Designing a nanobody against a Bacillaceae post-transcriptional regulator

The target is a post-transcriptional regulator from Bacillaceae, or possibly one domain of it.

Target sequence: MEQAVSRTSRRLVEPAMRSKMEEFRLFGYEEVTEEIVWQFLQQKKWKNRKIEELKLYELVNDILAVKISEVMNFMTIEVFKNDRSKKGLEDISDLL

Starting nanobody: QWQLVESGGGLVQAGGSLRLSCTASGFTYSIYAMGWYRQTAGNEREWVALIIFGRLKFYADSVKGRFTISRDNAKNTVYLQMNSLKPEDTAVYYCTARTVDSGGRDHQYWGQGTPVTVSS

The two are predicted to dock like this:
């Protein structure tokens, strides 16, 4: 089961996400979309958290604290996880 | 109707250079990574180079120092500058692109390939 933030929670924190997206856009990271940032948050920051344990202020704080380097590292690892180069999978893990 | 159109392949002497291009069009979602794979007859596609977020560049060991990847985001085009070409670089070169859709799913797309032949 996907541990997704609910549609209601996504709506409530949308101003924070929009602010983060504008920050990334200002520094020239237009390829980093809202959906990529949500993927990062759900799979790295909130992976081991139950939705009922996450308060609104925690969601906002986590969104505003996202750093571009974290997102870029996360997606780089995701890209290389699916590479048919078998040696690269464990080597990619060492890049963290 | 997405498209990935490769160009720039052909025949070149060993030690020579080629520049491959791949232009993306018709994608609904932003392309966050583009790159190049190559394939010889009877073998699996081999990764060559990747550019992520238009900035992070990665190369297979066999091409480091000889190949350079770059991306022009305004044209949605990725390039592979191939210098000091060797006969073992002979392959069909495939462009690839990756997106994340609105459901958070990662998708990978492939071009039709451009053949490169490096003669002795």
């Amino acid at each position: 089961m996907e541990q997704a933030v609910s549609r209601t929670s996504r709506r409530l924190v949308e101003p924070a996400m929009r602010s983060k997206m504008e920050e990334f856009r200002l520094f020239g990271y237009e390829e980093v979309t809202e959906e990529i940032v949500w993927q990062f948050l759900q799979q790295k920051k909130w992976k081991n958290r139950k939705i009922e344990e996450l308060k609104l202020y925690e969601l906002v704080n986590d969104i505003l604290a996202v750093k571009i380097s974290e997102v870029m590292n996360f997606m780089t690892i995701e890209v290389f996880k699916n590479d048919r180069s078998k040696k690269g999978l464990e080597d990619i893990s060492d890049l963290l | 109707q997405w498209q990935l159109v490769e160009s720039g392949g052909g025949l070149v002497q060993a030690g020579g250079s080629l520049r491959l291009s791949c232009t993306a069009s018709g994608f609904t979602y932003s392309i966050y990574a583009m790159g190049w794979y190559r394939q010889t007859a009877g073998n699996e596609r081999e990764w060559v180079a990747l550019i992520i977020f238009g900035r992070l560049k990665f190369y297979a060991d066999s091409v480091k120092g000889r190949f350079t990847i770059s991306r022009d985001n305004a044209k949605n085009t990725v390039y592979l500058q191939m210098n000091s070409l060797k006969p073992e670089d002979t392959a069909v070169y495939y462009c690839t692109a990756r997106t994340v859709d609105s459901g958070g799913r990662d998708h990978q797309y492939w071009g039709q390939g451009t053949p490169v032949t490096v003669s002795s």

The site spans helices and loops. The target's helices offer nonpolar I36, M72, M75, V79 and F80 alongside polar Q39 and T76, while a loop carries Y29, E30, E31 and V32. The nanobody meets this surface with its three binding loops, CDR1 to CDR3, and part of its framework. Numbering is sequential along each chain and follows no antibody scheme.

All structures here are predicted, and every verdict on binding is computed from them, not measured. Each trial alters the working design, meaning the best design so far, and is compared with it.

1. What happens when the starting nanobody receives S30P, F58H, R98Y and D106H? Result: The modelled interface improves, and this becomes the working design. In CDR3, D106 only grazed target M75, whereas H106 rests against target M75 and E78 and hydrogen-bonds to Q39. P30 settles against target T33, Y98 keeps the contact with target V79, and H58 retains target T76 but gives up F80. The new histidine in CDR3 plausibly contributes, though no replacement is tested alone.

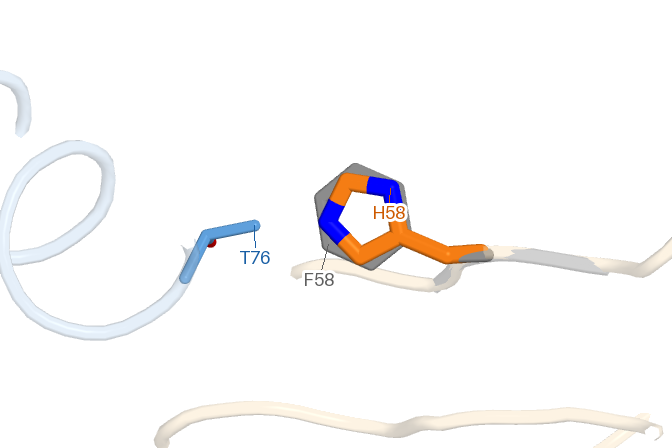
F58H near target T76, with the old binder laid onto the new pose, the old side chain in gray, the new in orange and the target in blue. These views use one predicted model apiece and draw its polar contacts as dashes; the text follows the consensus of the predictions, so the two can differ.

2. How does the working design take F53H, G104N, H106R and Y109N? Result: The set is predicted to be very harmful. The nanobody cannot be placed reliably, so its new contacts are unknown. F53 in CDR2 had lain among nonpolar target residues, including V32, I68, M72 and M75, which may suit histidine poorly. Binder G104 and H106 had both hydrogen-bonded to target Q39.

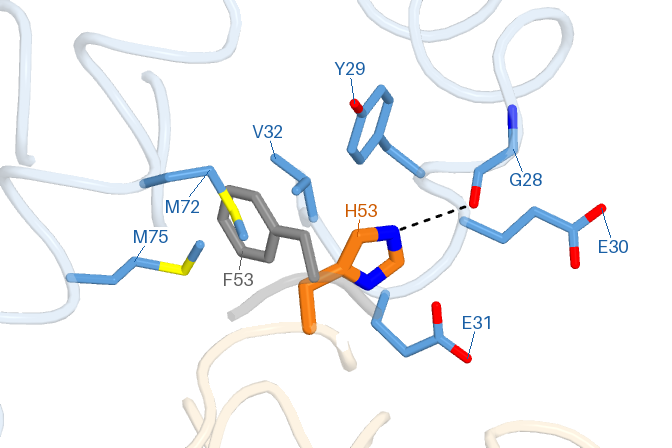
F53H with the target loop from G28 to V32 and target M72 and M75.

3. What follows from pairing Y32L in CDR1 with H106T in CDR3? Result: The nanobody is predicted to bind much more weakly. Y32 covered target I36, M75 and V79, but leucine keeps only M75. T106 meets target N82 instead of Q39, M75 and E78. The smaller side chains probably cover these helices less well.

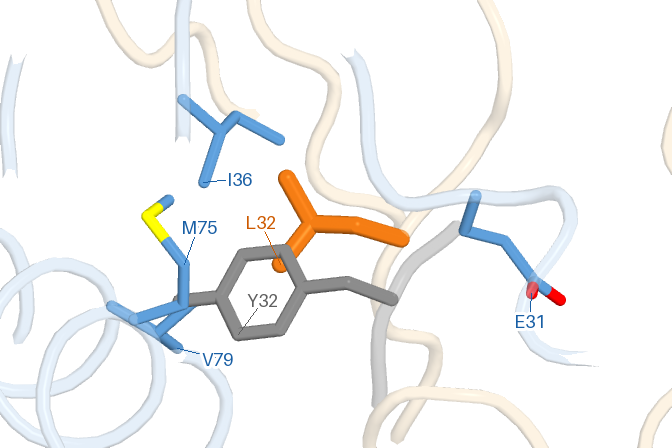
Y32L beside target E31, I36, M75 and V79.

4. Do L50W and Y109Q help or hurt? Result: The modelled interface deteriorates. In CDR2, W50 touches target V79 and F80 just as leucine did, while binder position 109 has no lasting contact either way. The pose shifts and other contacts rearrange, perhaps to make room for the bulky tryptophan.

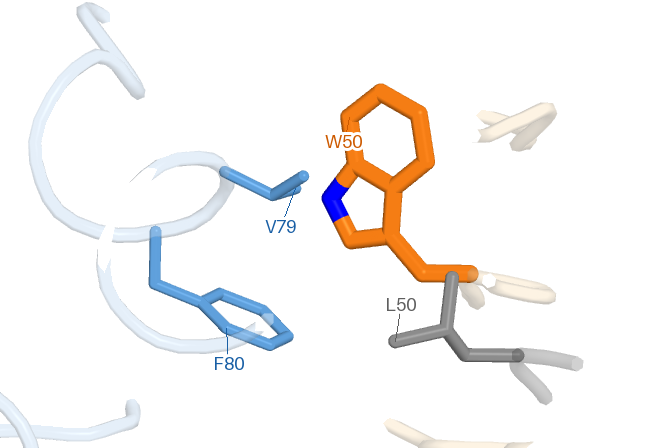
L50W with target V79 and F80.

5. What should we expect of Y59V in CDR2 and G103S in CDR3? Result: The pair is predicted to be helpful and joins the working design. Neither position engages the target consistently, before or after. Elsewhere, binder K75 gains a salt bridge to target E30 and binder I52 reaches target M72, while binder N73 loses its hydrogen bond to target E31. The effect seems indirect, and the contacts do not reveal its cause.

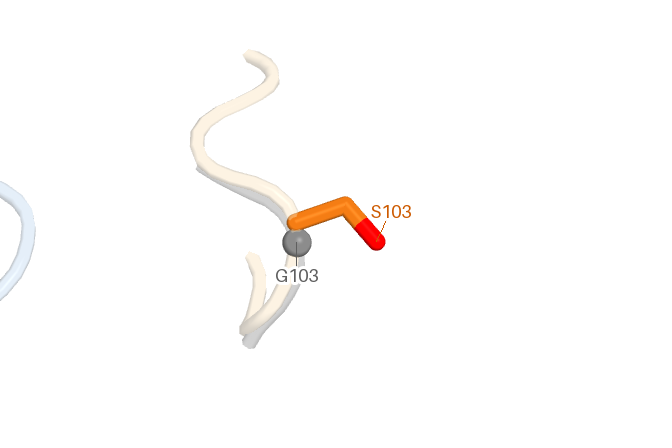
G103S, with the old binder laid onto the new pose and no target residue near enough to draw.

6. Where do H58F and Q108R lead? Result: Predicted binding is far weaker. F58 regains target F80 but cannot make histidine's hydrogen bond to target T76. R108 in CDR3 forms salt bridges to target D83 and D91 and backbone hydrogen bonds nearby, where glutamine had no regular partner. Meanwhile, binder K75 loses its bridge to target E30. The losses may outweigh the gains, so added contacts alone are a poor guide.

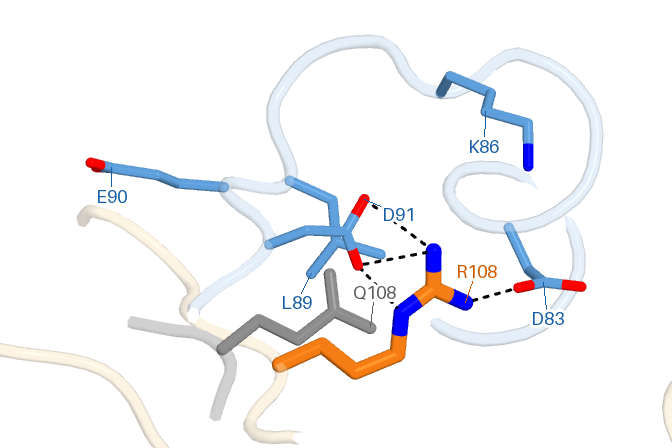
Q108R among target D83, K86, L89, E90 and D91.

7. How do two CDR2 replacements, F53L and K57T, fare? Result: The nanobody is predicted to bind more tightly, and both are carried forward. L53 keeps phenylalanine's contacts with target Y29, E31, V32, I68, M72 and M75, dropping V71, and binder H106 now reaches target I36. Leucine may fit this largely nonpolar patch more comfortably. Binder position 57 makes no persistent contact, but its share cannot be separated out.

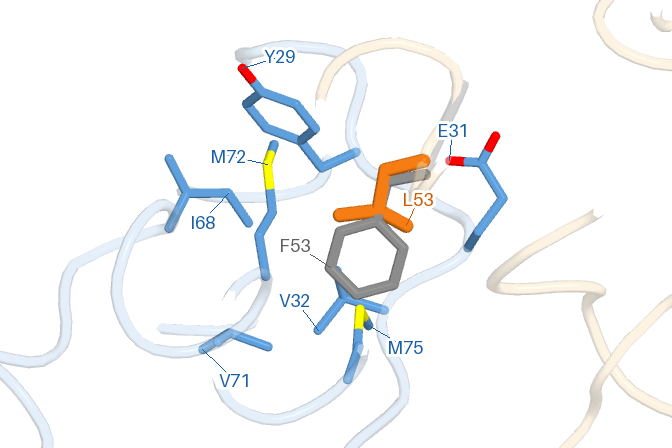
F53L among target Y29, E31, V32, I68, V71, M72 and M75.

8. What comes of L56Y with H106S? Result: The modelled interface deteriorates sharply. Y56 in CDR2 stays against target M72 and adds a hydrogen bond to target Y29. S106, however, loses histidine's hold on target I36, E78 and Q39, and the backbone bond from binder G104 to target Q39 disappears too. Serine is probably too short to reach these partners.

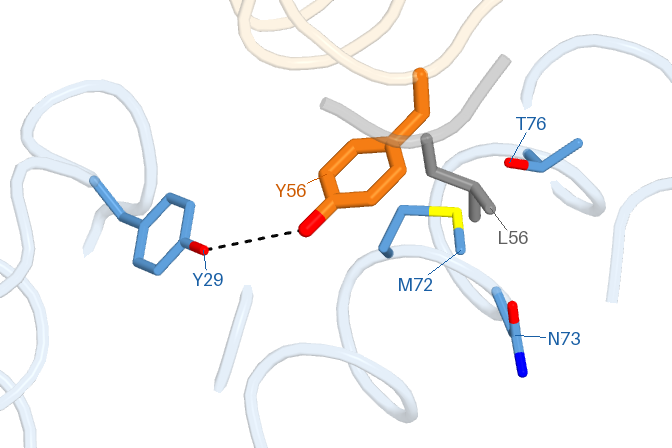
L56Y near target Y29, M72, N73 and T76.

9. What if CDR3 takes Y98K and S102T? Result: This is predicted to be very harmful. Y98 lay against target V79, whereas lysine hydrogen-bonds to its backbone, and binder L50 loses that same valine. T102, like serine, only skims target E35. An aromatic ring may cover the valine better than lysine does.

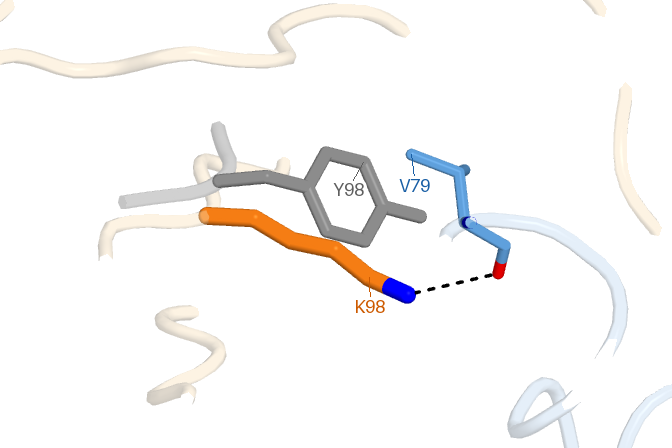
Y98K beside target V79.

10. How does the interface respond to A33Y and G104L? Result: It deteriorates greatly in the model. No dependable pose emerges to explain why. A33 in CDR1 had just brushed target V79, and G104 in CDR3 had bonded to target Q39 through its backbone. Either position may lack room for a large side chain.

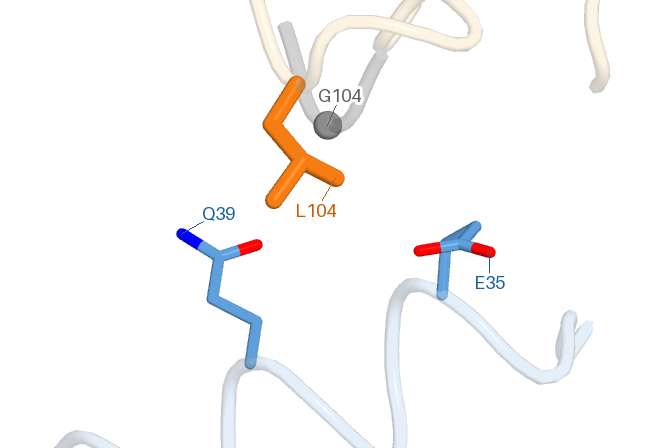
G104L with target E35 and Q39.

11. What is the combined effect of A33V, L50I, L56V and G104S? Result: The nanobody is predicted to bind far more weakly. V33 presses closer to target V79 as I50 lets go of it, and V56 keeps target M72. S104 preserves the backbone bond to target Q39 and adds a hydrogen bond to E35. Elsewhere, binder L53 and R71 lose target E31, and binder K75 loses target G28, suggesting a looser hold on that loop.

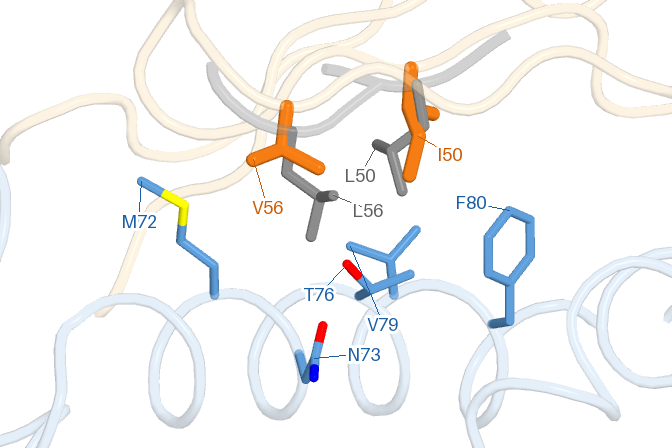
L50I and L56V with target M72, N73, T76, V79 and F80.

12. What do L53Q and L56V do in CDR2? Result: They are predicted to do considerable harm. Q53 hydrogen-bonds to the backbone of target E31 and V32 but loses leucine's contacts with target Y29 and I68. V56 still meets target M72. Burying a polar amide may cost more than its bonds repay, although L56V, also present in trial 11, could share the blame.

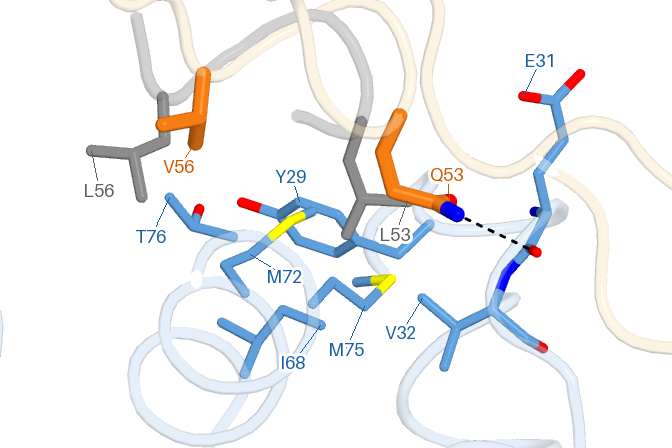
L53Q and L56V with target Y29, E31, V32, I68, M72, M75 and T76.

13. What about two arginines, A33R and S103R? Result: Much weaker binding is predicted. A33 and S103 had only glancing contact with target V79 and E35 respectively, and the new complex is too uncertain to interpret. Crowding at binder position 33 would fit the tyrosine and valine trials too, but it never changes alone.

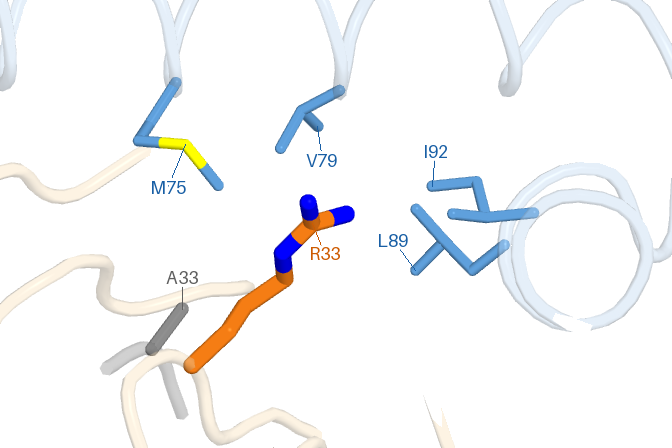
A33R with target M75, V79, L89 and I92.

14. How does Y32L fare when its partner is H106F? Result: The modelled interface deteriorates. L32 keeps target I36 and M75 and adds E31. F106 retains target I36 and E78, but its ring cannot hydrogen-bond to target Q39, which binder G104 also loses. This suggests that histidine's polar nitrogens matter as well as its shape.

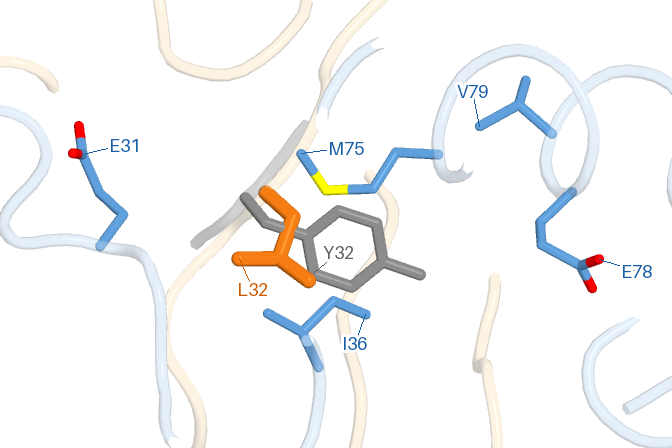
Y32L near target E31, I36, M75, E78 and V79.

15. Which way do R55V and H58N move the prediction? Result: The pair is predicted to be harmless, with binding about the same, and the working design stays. In CDR2, V55 trades arginine's hydrogen bond to target Y29 for nonpolar contact with target M72. N58 loses histidine's bond to target T76 and only grazes it. These bonds appear dispensable, or the new contact compensates.

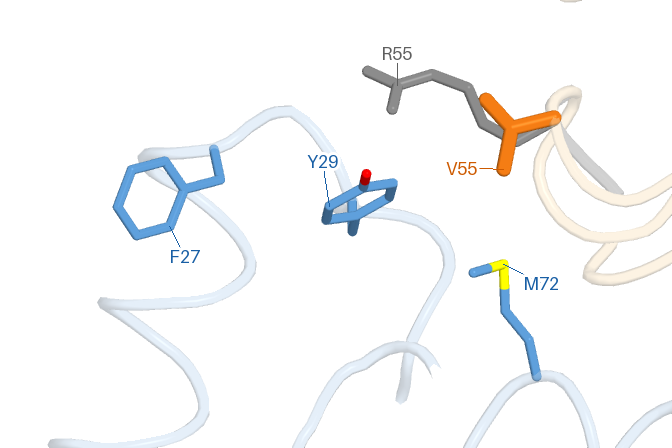
R55V beside target F27, Y29 and M72.

16. What happens with L53F and H106T together? Result: The nanobody is predicted to bind much more weakly. F53 occupies much the same patch as leucine, adding target I36 and V71 but losing M75. T106 holds none of histidine's partners, target I36, Q39 and E78. Since earlier working designs accommodated F53, losing H106 seems the likelier main cause.

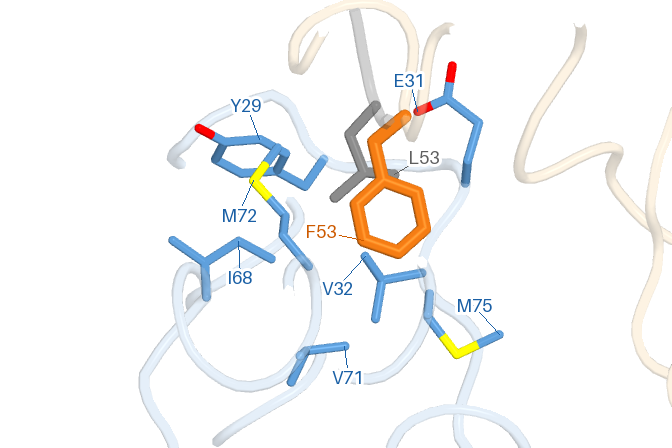
L53F among target Y29, E31, V32, I68, V71, M72 and M75.

The best design overall comes from trial 7 and carries S30P, F53L, K57T, F58H, Y59V, R98Y, G103S and D106H. Its interface is modelled with confidence, and it is predicted to bind far more tightly than the starting nanobody.

Final sequence: QWQLVESGGGLVQAGGSLRLSCTASGFTYPIYAMGWYRQTAGNEREWVALIILGRLTHVADSVKGRFTISRDNAKNTVYLQMNSLKPEDTAVYYCTAYTVDSSGRHHQYWGQGTPVTVSS

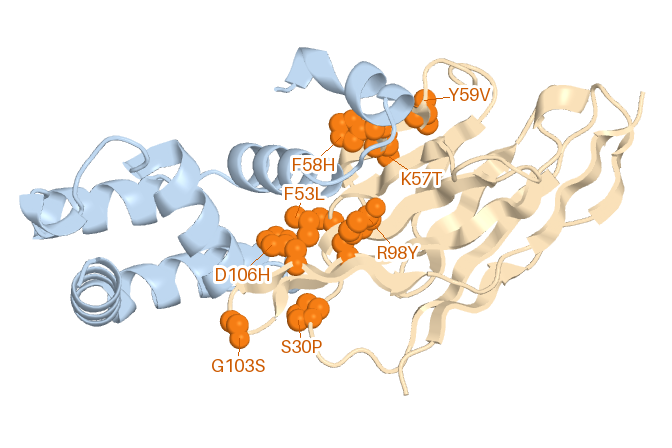
The whole final complex, with the target pale blue, the binder pale orange and the side chains that differ from the start as orange spheres.

What, then, does this target want? The predictions favor a nonpolar side chain at binder position 53, leucine in the best design, against target V32, I68, M72 and M75. They favor histidine at binder position 106, which both lies against the target and hydrogen-bonds to its Q39, supported by the backbone of binder G104. Aromatic Y32 and Y98 on the binder cover target I36, M75 and V79, and binder L50, I52 and L56 extend the nonpolar contact. In the framework, R71 and K75 pair with target E31 and E30, while CDR2 positions 55 and 58 look more tolerant of change.

The predictions argue against bulk at binder positions 33, 50 and 104, polar side chains at 53, and giving up H106. Because the replacements always come in groups, each of these preferences remains an inference.